Interviewer: An arginine sits in a loop of our target, a PAS domain-containing protein from Flavobacteriaceae.

The target is: MKEAKRKTELKKVRTFANRFNWKNDLDAAFAEHEYEALIITDLDQTIRWVNEGFTTMTGYSKKFALNKTPKFLQGKKTSIASKKNIKEKITQGRPFKETIINYKKDKTPYTCEVKIIPLYNEKTTHFIAFEKQIV

The starting nanobody is: QVQLVESGGGLVQAGGSLRLSCAASRSISSIDIMGWYRQAPGKQRELVADIRITGNTYYADSVKGRFTIARDNAKNTAYLQMNSLKPEDTAVYYCNAIRPRRLFNDLWGQGTQVTVSS

Folding the sequences together gives this model.
């Protein structure tokens, strides 16, 4: 059931989050945003956690993705403008939504809606991406 | 229904100061982020400064040390103190707000002209 999966994944994110004392309303974020994949990065966009849906969507294992930036998902059709906008919003620490073309491990392109939310205590420390394939 | 009321723009000489205000309607629940974007003629709109309900701030590199943002959470009001103004600060300044339950549906003010002359 989708709600049971969402509650389980929220619990895993909260367990991860306990180390950083995040003040976000994570219940609202998980209730209001559809996703297939979840990715948590630090401020340098280094991947620190992914859900199982990430591997289903991308074909990359958690082990491969951890401690890398999402650059390995980019390819020829990935817009330079989209990459620039994402970098700018990350620097500003603002929530944003972007559509980007990514590539699976087998090199198949897919269009991804990415909703990125800064995770903060007194300062932004991480970002969580709610990702959904849209075509 | 949801309204941002802006004030404080105008014409000022270089080196001068202006203070912008932005108040959200009292019929709105709490606002997570309040701040300003600006847009000069022929340029893209850029984030100038914002402040979270928790007090955490962001400033664009071009305004750090000269601009200070503050907010009064009880009044859902933000203030941008702009000191040491330069001609390059000339732009329309747009109040922007993000509600906690509408993270991807920003509120925008109508814009306030700021003109800095030599």
């Amino acid at each position: 059931m989708k709600e049971a999966k969402r509650k389980t994944e929220l619990k895993k994110v909260r367990t991860f989050a306990n180390r950083f004392n995040w003040k976000n309303d994570l219940d609202a974020a998980f209730a209001e945003h559809e996703y297939e994949a979840l990715i948590i990065t630090d401020l340098d966009q280094t991947i620190r956690w992914v859900n199982e849906g990430f591997t289903t969507m991308t074909g990359y294992s958690k082990k491969f993705a951890l401690n890398k930036t999402p650059k390995f998902l980019q390819g020829k059709k990935t817009s330079i403008a989209s990459k620039k906008n994402i970098k700018e919003k990350i620097t500003q620490g603002r929530p944003f939504k972007e559509t980007i073309i990514n590539y699976k491990k087998d090199k198949t392109p897919y269009t991804c809606e990415v909703k990125i939310i800064p995770l903060y205590n007194e300062k932004t420390t991480h970002f969580i991406a709610f990702e959904k394939q849209i075509v | 229904q949801v309204q941002l009321v802006e004030s404080g723009g105008g014409l000022v000489q270089a080196g001068g100061s202006l203070r912008l205000s932005c108040a959200a309607s009292r019929s709105i629940s709490s606002i997570d982020i309040m701040g300003w974007y600006r847009q000069a003629p022929g340029k893209q709109r850029e984030l100038v400064a914002d402040i979270r309900i928790t007090g955490n701030t962001y400033y664009a590199d071009s305004v750090k040390g000269r601009f200070t943002i503050a907010r009064d959470n009880a009044k859902n009001t933000a203030y941008l103190q702009m000191n040491s103004l330069k001609p390059e600060d000339t732009a329309v300044y747009y109040c922007n707000a993000i509600r906690p339950r509408r993270l991807f549906n920003d509120l925008w003010g109508q814009g306030t002209q700021v003109t800095v002359s030599s």

How does it meet that arginine?

Designer: Numbering each chain sequentially, binder Asp50 and Asp106 form salt bridges with target Arg94, while Tyr37 and Asn96 hydrogen-bond to it. All structures and binding effects here are computed, not measured, and may be mistaken.

Interviewer: What happens with binder substitutions Asp32Pro, Asn96Arg and Phe104Tyr?

Designer: Asp32 grazes target Tyr120, Asn96 bonds to Arg94, and Phe104 rests against target His33, Pro95, Phe96, Lys115 and Ile117. Predicted binding is far weaker, with no reliable pose. Placing another arginine beside Arg94 may cause repulsion.

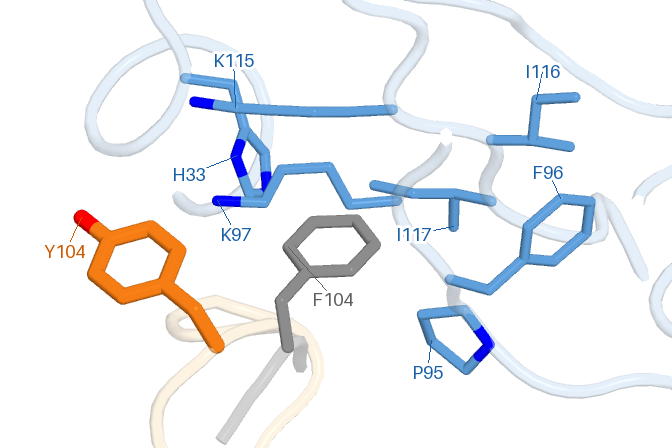
Phe104Tyr, old side chain gray and new orange, with target His33, Pro95 and Phe96 in blue. These views use one predicted model apiece and draw its polar contacts as dashes; the text goes by what most predictions agree on, which may be fewer bonds.

Interviewer: And Ile33Val, Arg52Val and Leu103Trp?

Designer: Ile33 brushes target Arg94 and Pro95, Arg52 contacts target Tyr120 and Gly93's backbone, and Leu103 lies against target Pro95 and Ile117. Predicted affinity falls sharply. No dependable complex emerges, though tryptophan might be too bulky here.

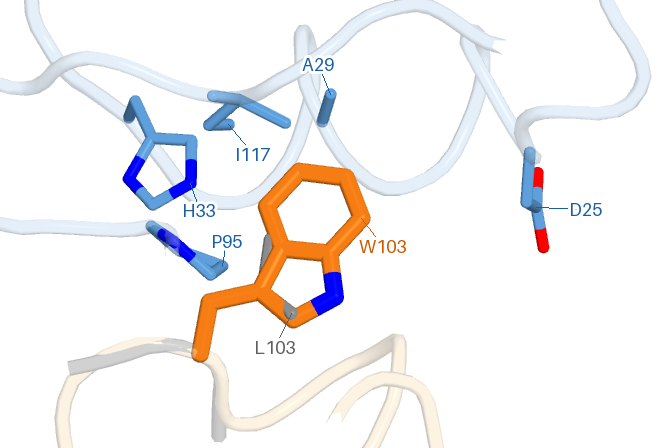
Leu103Trp with target His33, Pro95 and Ile117.

Interviewer: What about Arg52Asn with Ile98Leu?

Designer: Arg52 has those same contacts, and Ile98 touches target Pro95. Predicted binding is essentially unchanged, so the starting design remains the template. Asn52 keeps target Tyr120 but loses the backbone bond, while Leu98 reaches both Arg94 and Pro95. Added packing may offset the loss.

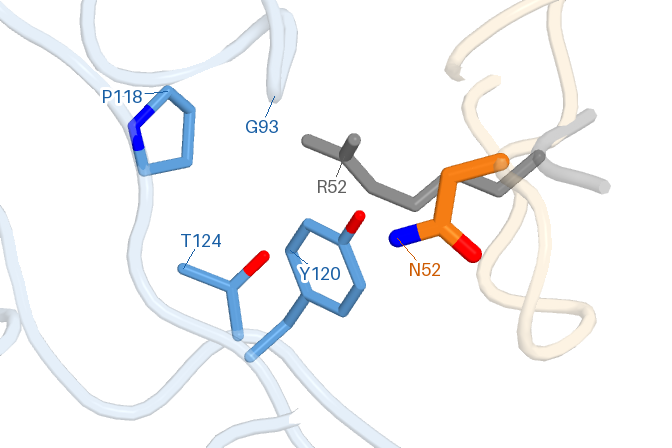
Arg52Asn with target Gly93 and Tyr120.

Interviewer: How do Ile33Val, Ile98Leu and Phe104Pro fare?

Designer: All three original residues meet target Pro95, Ile33 only lightly. The modelled interaction gets much weaker, and the pose is uncertain. Proline probably cannot cover phenylalanine's patch and may distort CDR3.

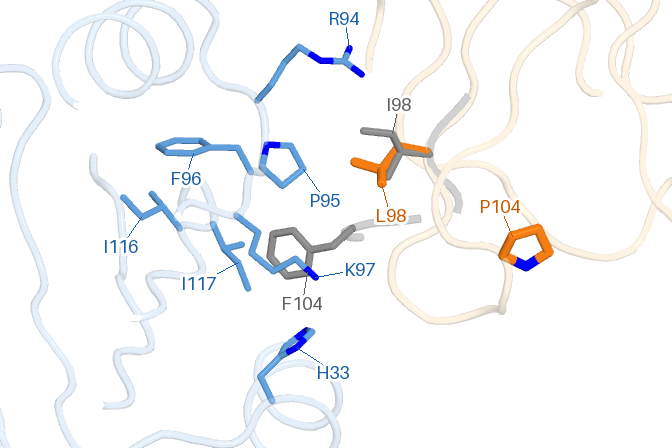
Phe104Pro and Ile98Leu overlaid on the earlier pose, with target Arg94, Pro95 and Phe96.

Interviewer: And Asp32Leu with Pro100Ala?

Designer: Asp32 skims target Tyr120, and Pro100 has no consistent partner. Predicted affinity rises, making this the template. Neither new residue adds contacts, but binder Arg52 gains a bond to target Gln92's backbone, and binder Thr54 meets Tyr120. The loops may settle more favorably.

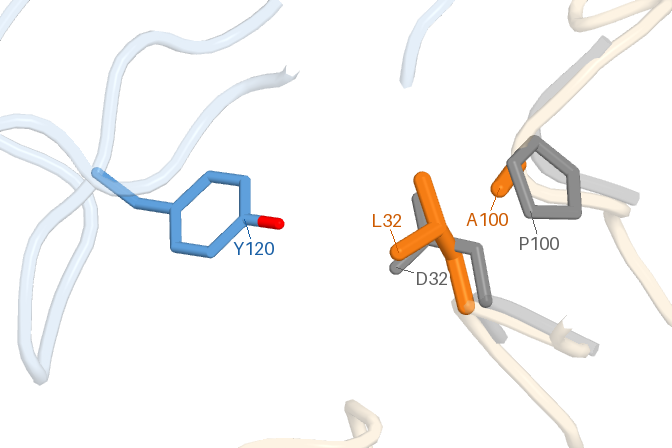
Asp32Leu and Pro100Ala with target Tyr120.

Interviewer: What do Leu32Tyr and Arg102Gln do?

Designer: Leu32 hardly reaches target Tyr120, and Arg102's backbone bonds to target Glu32. This variant is expected to be a stronger binder and becomes the template. Tyr32 now packs against Tyr120, while the backbone bond and binder Arg101's packing against Glu32 disappear. Contact between aromatic rings plausibly outweighs those losses, though neither substitution is tested alone.

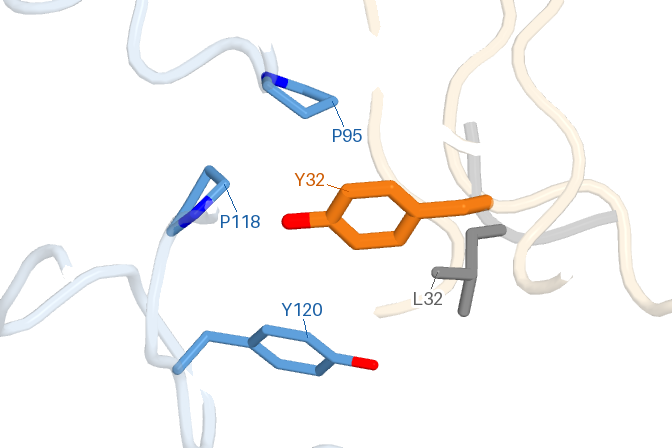
Leu32Tyr with target Pro95, Pro118 and Tyr120.

Interviewer: How about Asp50Trp, Phe104Leu and Asp106Glu?

Designer: Both aspartates pair with target Arg94, and Phe104 covers its patch, now including target Lys97. Predicted binding is much weaker. Glu106 keeps its salt bridge, but Trp50 trades one for packing and a bond to target Gln92's backbone. Leu104 loses target Lys97 and Ile117. Lost charge and reduced coverage could both matter.

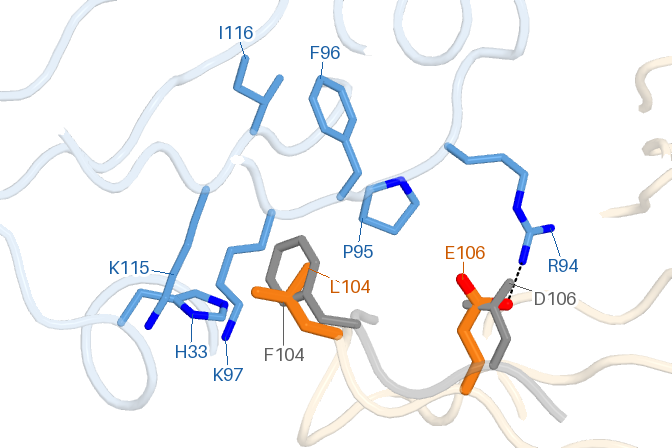
Phe104Leu and Asp106Glu with target His33, Arg94 and Pro95.

Interviewer: What follows from Thr54Lys, Asn96Asp and Ile98Tyr?

Designer: The original residues contact target Tyr120, Arg94 and Pro95, respectively. Predicted affinity falls steeply, leaving no trustworthy pose. Another acid near Arg94 looks attractive, but it might repel the binder's nearby aspartates, or tyrosine might crowd Pro95.

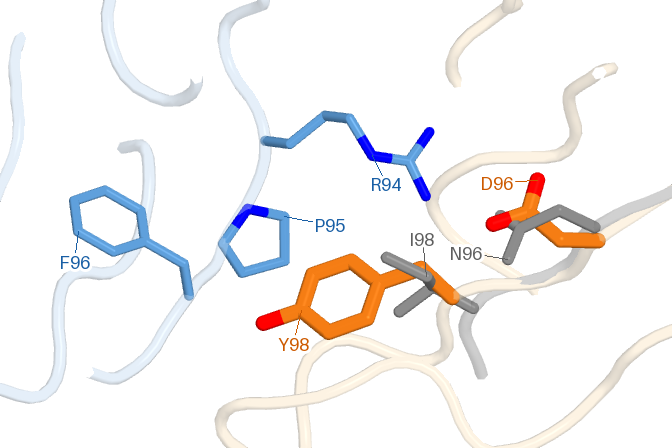
Ile98Tyr and Asn96Asp overlaid on the earlier pose, with target Arg94, Pro95 and Phe96.

Interviewer: And Ile33Asn with Ile98Gln?

Designer: These isoleucines lean on target Arg94 and Pro95, respectively. The modelled interaction gets weaker. Both amides hydrogen-bond to Arg94, and Gln98 also to Pro95's backbone, while binder Phe104 loses target Ile117. The new bonds may not repay the cost of stripping water from polar groups.

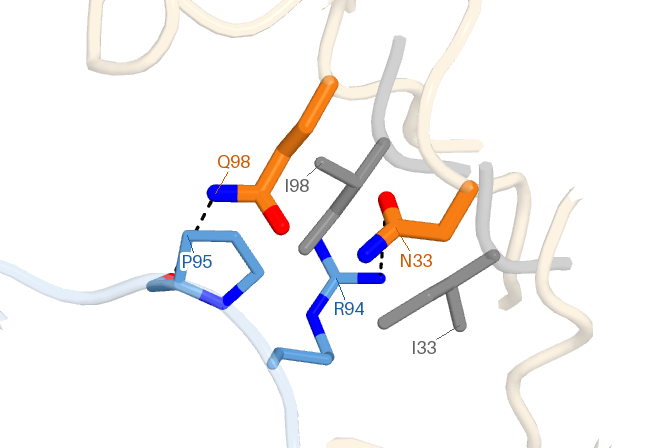
Ile98Gln and Ile33Asn with target Arg94 and Pro95.

Interviewer: This round brings Ile28Val, Ala100Leu and Asn105Asp. What changes?

Designer: None of the old residues consistently touches the target. Predicted binding is stronger, and all three substitutions enter the template. Leu100 grazes target Tyr120, and binder Tyr32 gains target Pro95. These small changes do not clearly explain the gain.

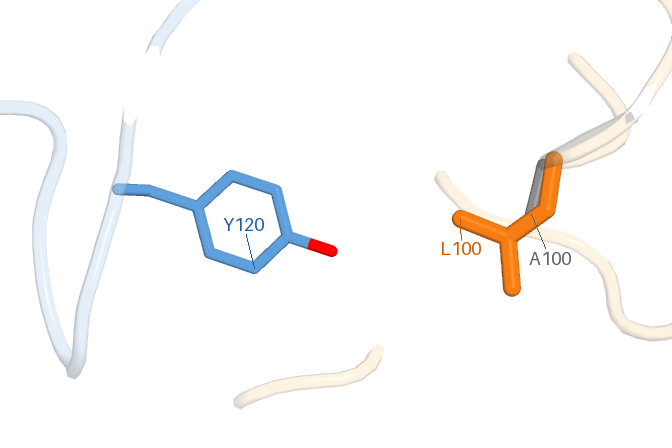
Ala100Leu with target Tyr120.

Interviewer: What about Ile33Val, Thr54Ser and Arg101Gly?

Designer: Ile33 touches target Arg94, and Thr54 meets target Tyr120 and Glu122's backbone. Arg101 lies against target Ala28 and forms a salt bridge with Glu32. This is expected to be a far weaker binder. Gly101 loses both contacts, Val33 scarcely reaches Arg94, and Ser54 keeps Glu122 but loses Tyr120. The missing salt bridge and thinner packing probably both contribute.

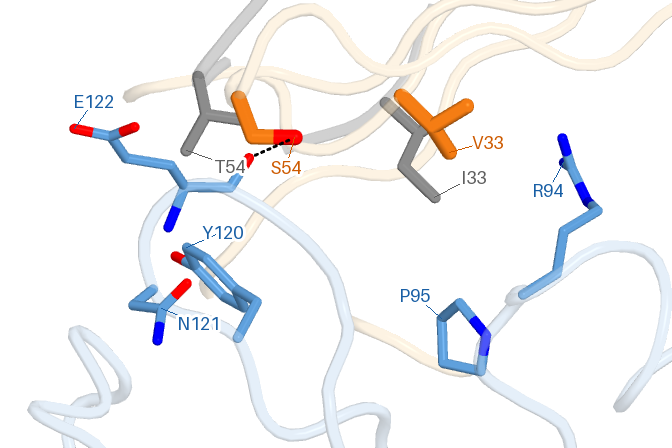
Thr54Ser and Ile33Val with target Arg94, Tyr120 and Glu122.

Interviewer: And Tyr58Leu with Phe104Ser?

Designer: Tyr58 rests on target Gln92, and Phe104 fills its patch. Predicted affinity falls a long way. Leu58 retains Gln92, but Ser104 merely brushes target Lys97. The pose shifts, separating binder Tyr37 from Arg94, which suggests that the phenylalanine helps position the whole nanobody.

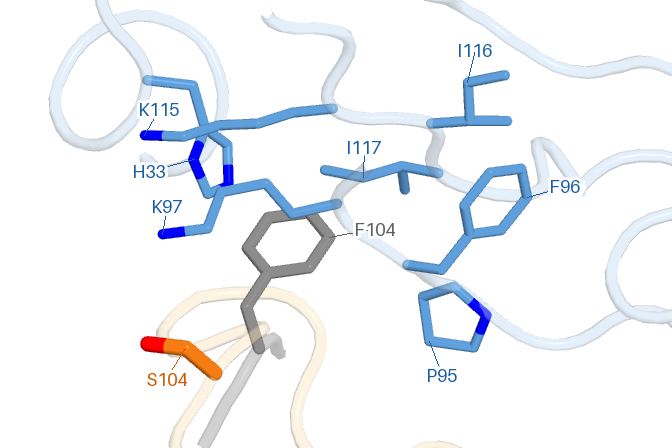
Phe104Ser with target His33, Pro95, Lys97 and Ile117.

Interviewer: How do Asp50Tyr and Arg101Tyr compare with the template?

Designer: The old residues form salt bridges with target Arg94 and Glu32, respectively. The modelled interaction gets far weaker. Tyr50 packs against Arg94 and bonds to target Gln92's backbone, while Tyr101 bonds to target Asp25 and touches Ala28. These neutral contacts apparently cannot replace two charge pairs.

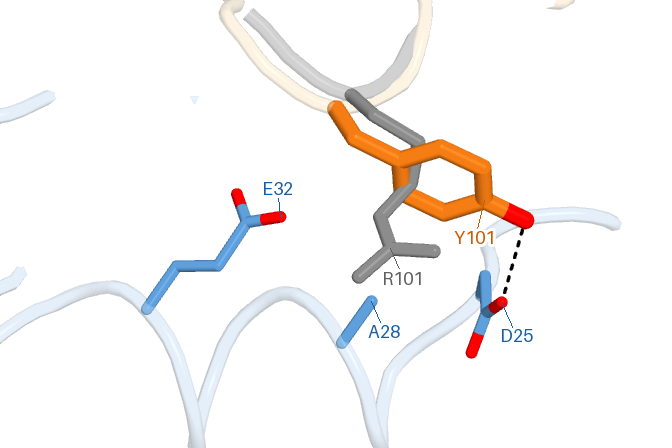
Arg101Tyr with target Asp25, Ala28 and Glu32.

Interviewer: What if Asp50Tyr comes with Thr54Ala?

Designer: Asp50 pairs with target Arg94, and Thr54 contacts target Tyr120 and Glu122. Predicted binding is again much weaker. Tyr50 bonds to the target backbone at Gln92 and Gly93, while Ala54 loses the Glu122 bond and only skims Tyr120. Every aromatic replacement at 50 comes with loss of the salt bridge and of binder Ile33's packing, a plausible shared cause.

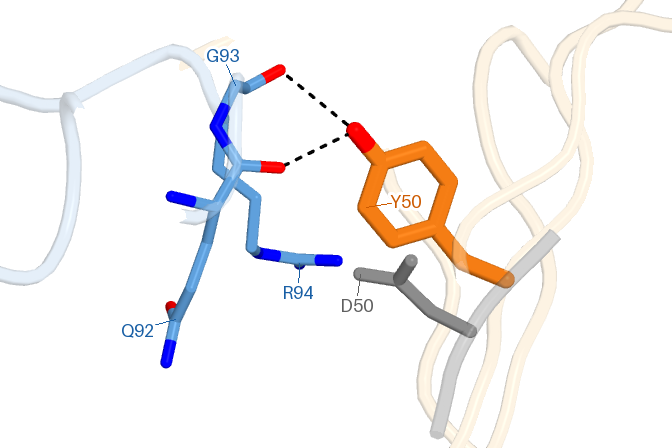
Asp50Tyr with target Gln92, Gly93 and Arg94.

Interviewer: And Arg52Asn with Phe104Gln?

Designer: Arg52 bonds to the target backbone at Gln92 and Gly93, and Phe104 covers the patch around Pro95. Predicted affinity falls greatly, and no convincing pose forms. Since Arg52Asn is tolerated in an earlier background, replacing the ring with a polar amide is the likelier cause.

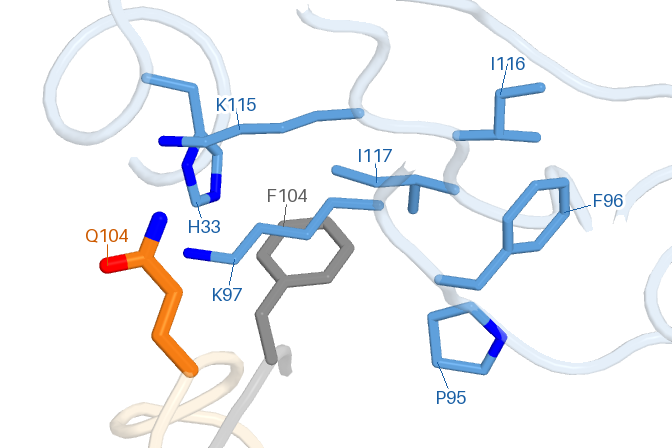
Phe104Gln overlaid on the earlier pose, with target His33, Pro95 and Phe96.

Interviewer: Which design comes out best?

Designer: The template carrying Ile28Val, Asp32Tyr, Pro100Leu, Arg102Gln and Asn105Asp. It has a confidently modelled interface and is expected to be a far stronger binder than the start.

Its sequence is: QVQLVESGGGLVQAGGSLRLSCAASRSVSSIYIMGWYRQAPGKQRELVADIRITGNTYYADSVKGRFTIARDNAKNTAYLQMNSLKPEDTAVYYCNAIRLRQLFDDLWGQGTQVTVSS

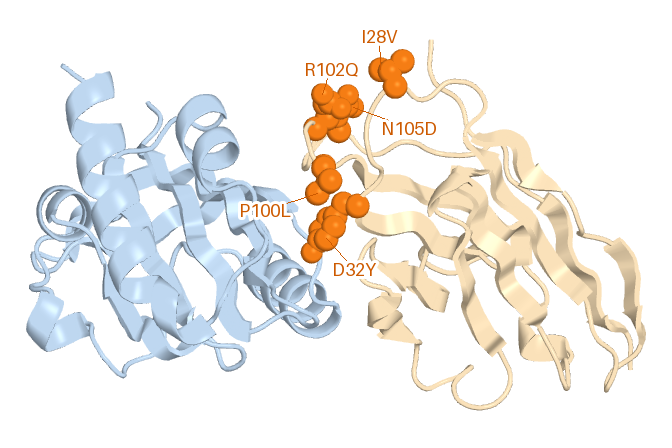
The final complex, target pale blue and binder pale orange, with changed side chains as orange spheres.

Interviewer: What does this target want from a binder?

Designer: The predictions favor surrounding target Arg94 with acids at binder positions 50 and 106, hydrogen-bonding Tyr37 and Asn96, and nonpolar side chains at 33 and 98. They favor Phe104 and Leu103 over target Pro95 and Ile117, Arg101 opposite target Glu32, and Tyr32 and Thr54 against target Tyr120.

The predicted gains come from changing peripheral positions while keeping that core. Because substitutions come in groups, individual credit is uncertain, but the predictions disfavor replacing Phe104, exchanging salt bridges for aromatic bulk, and making the packing isoleucines polar.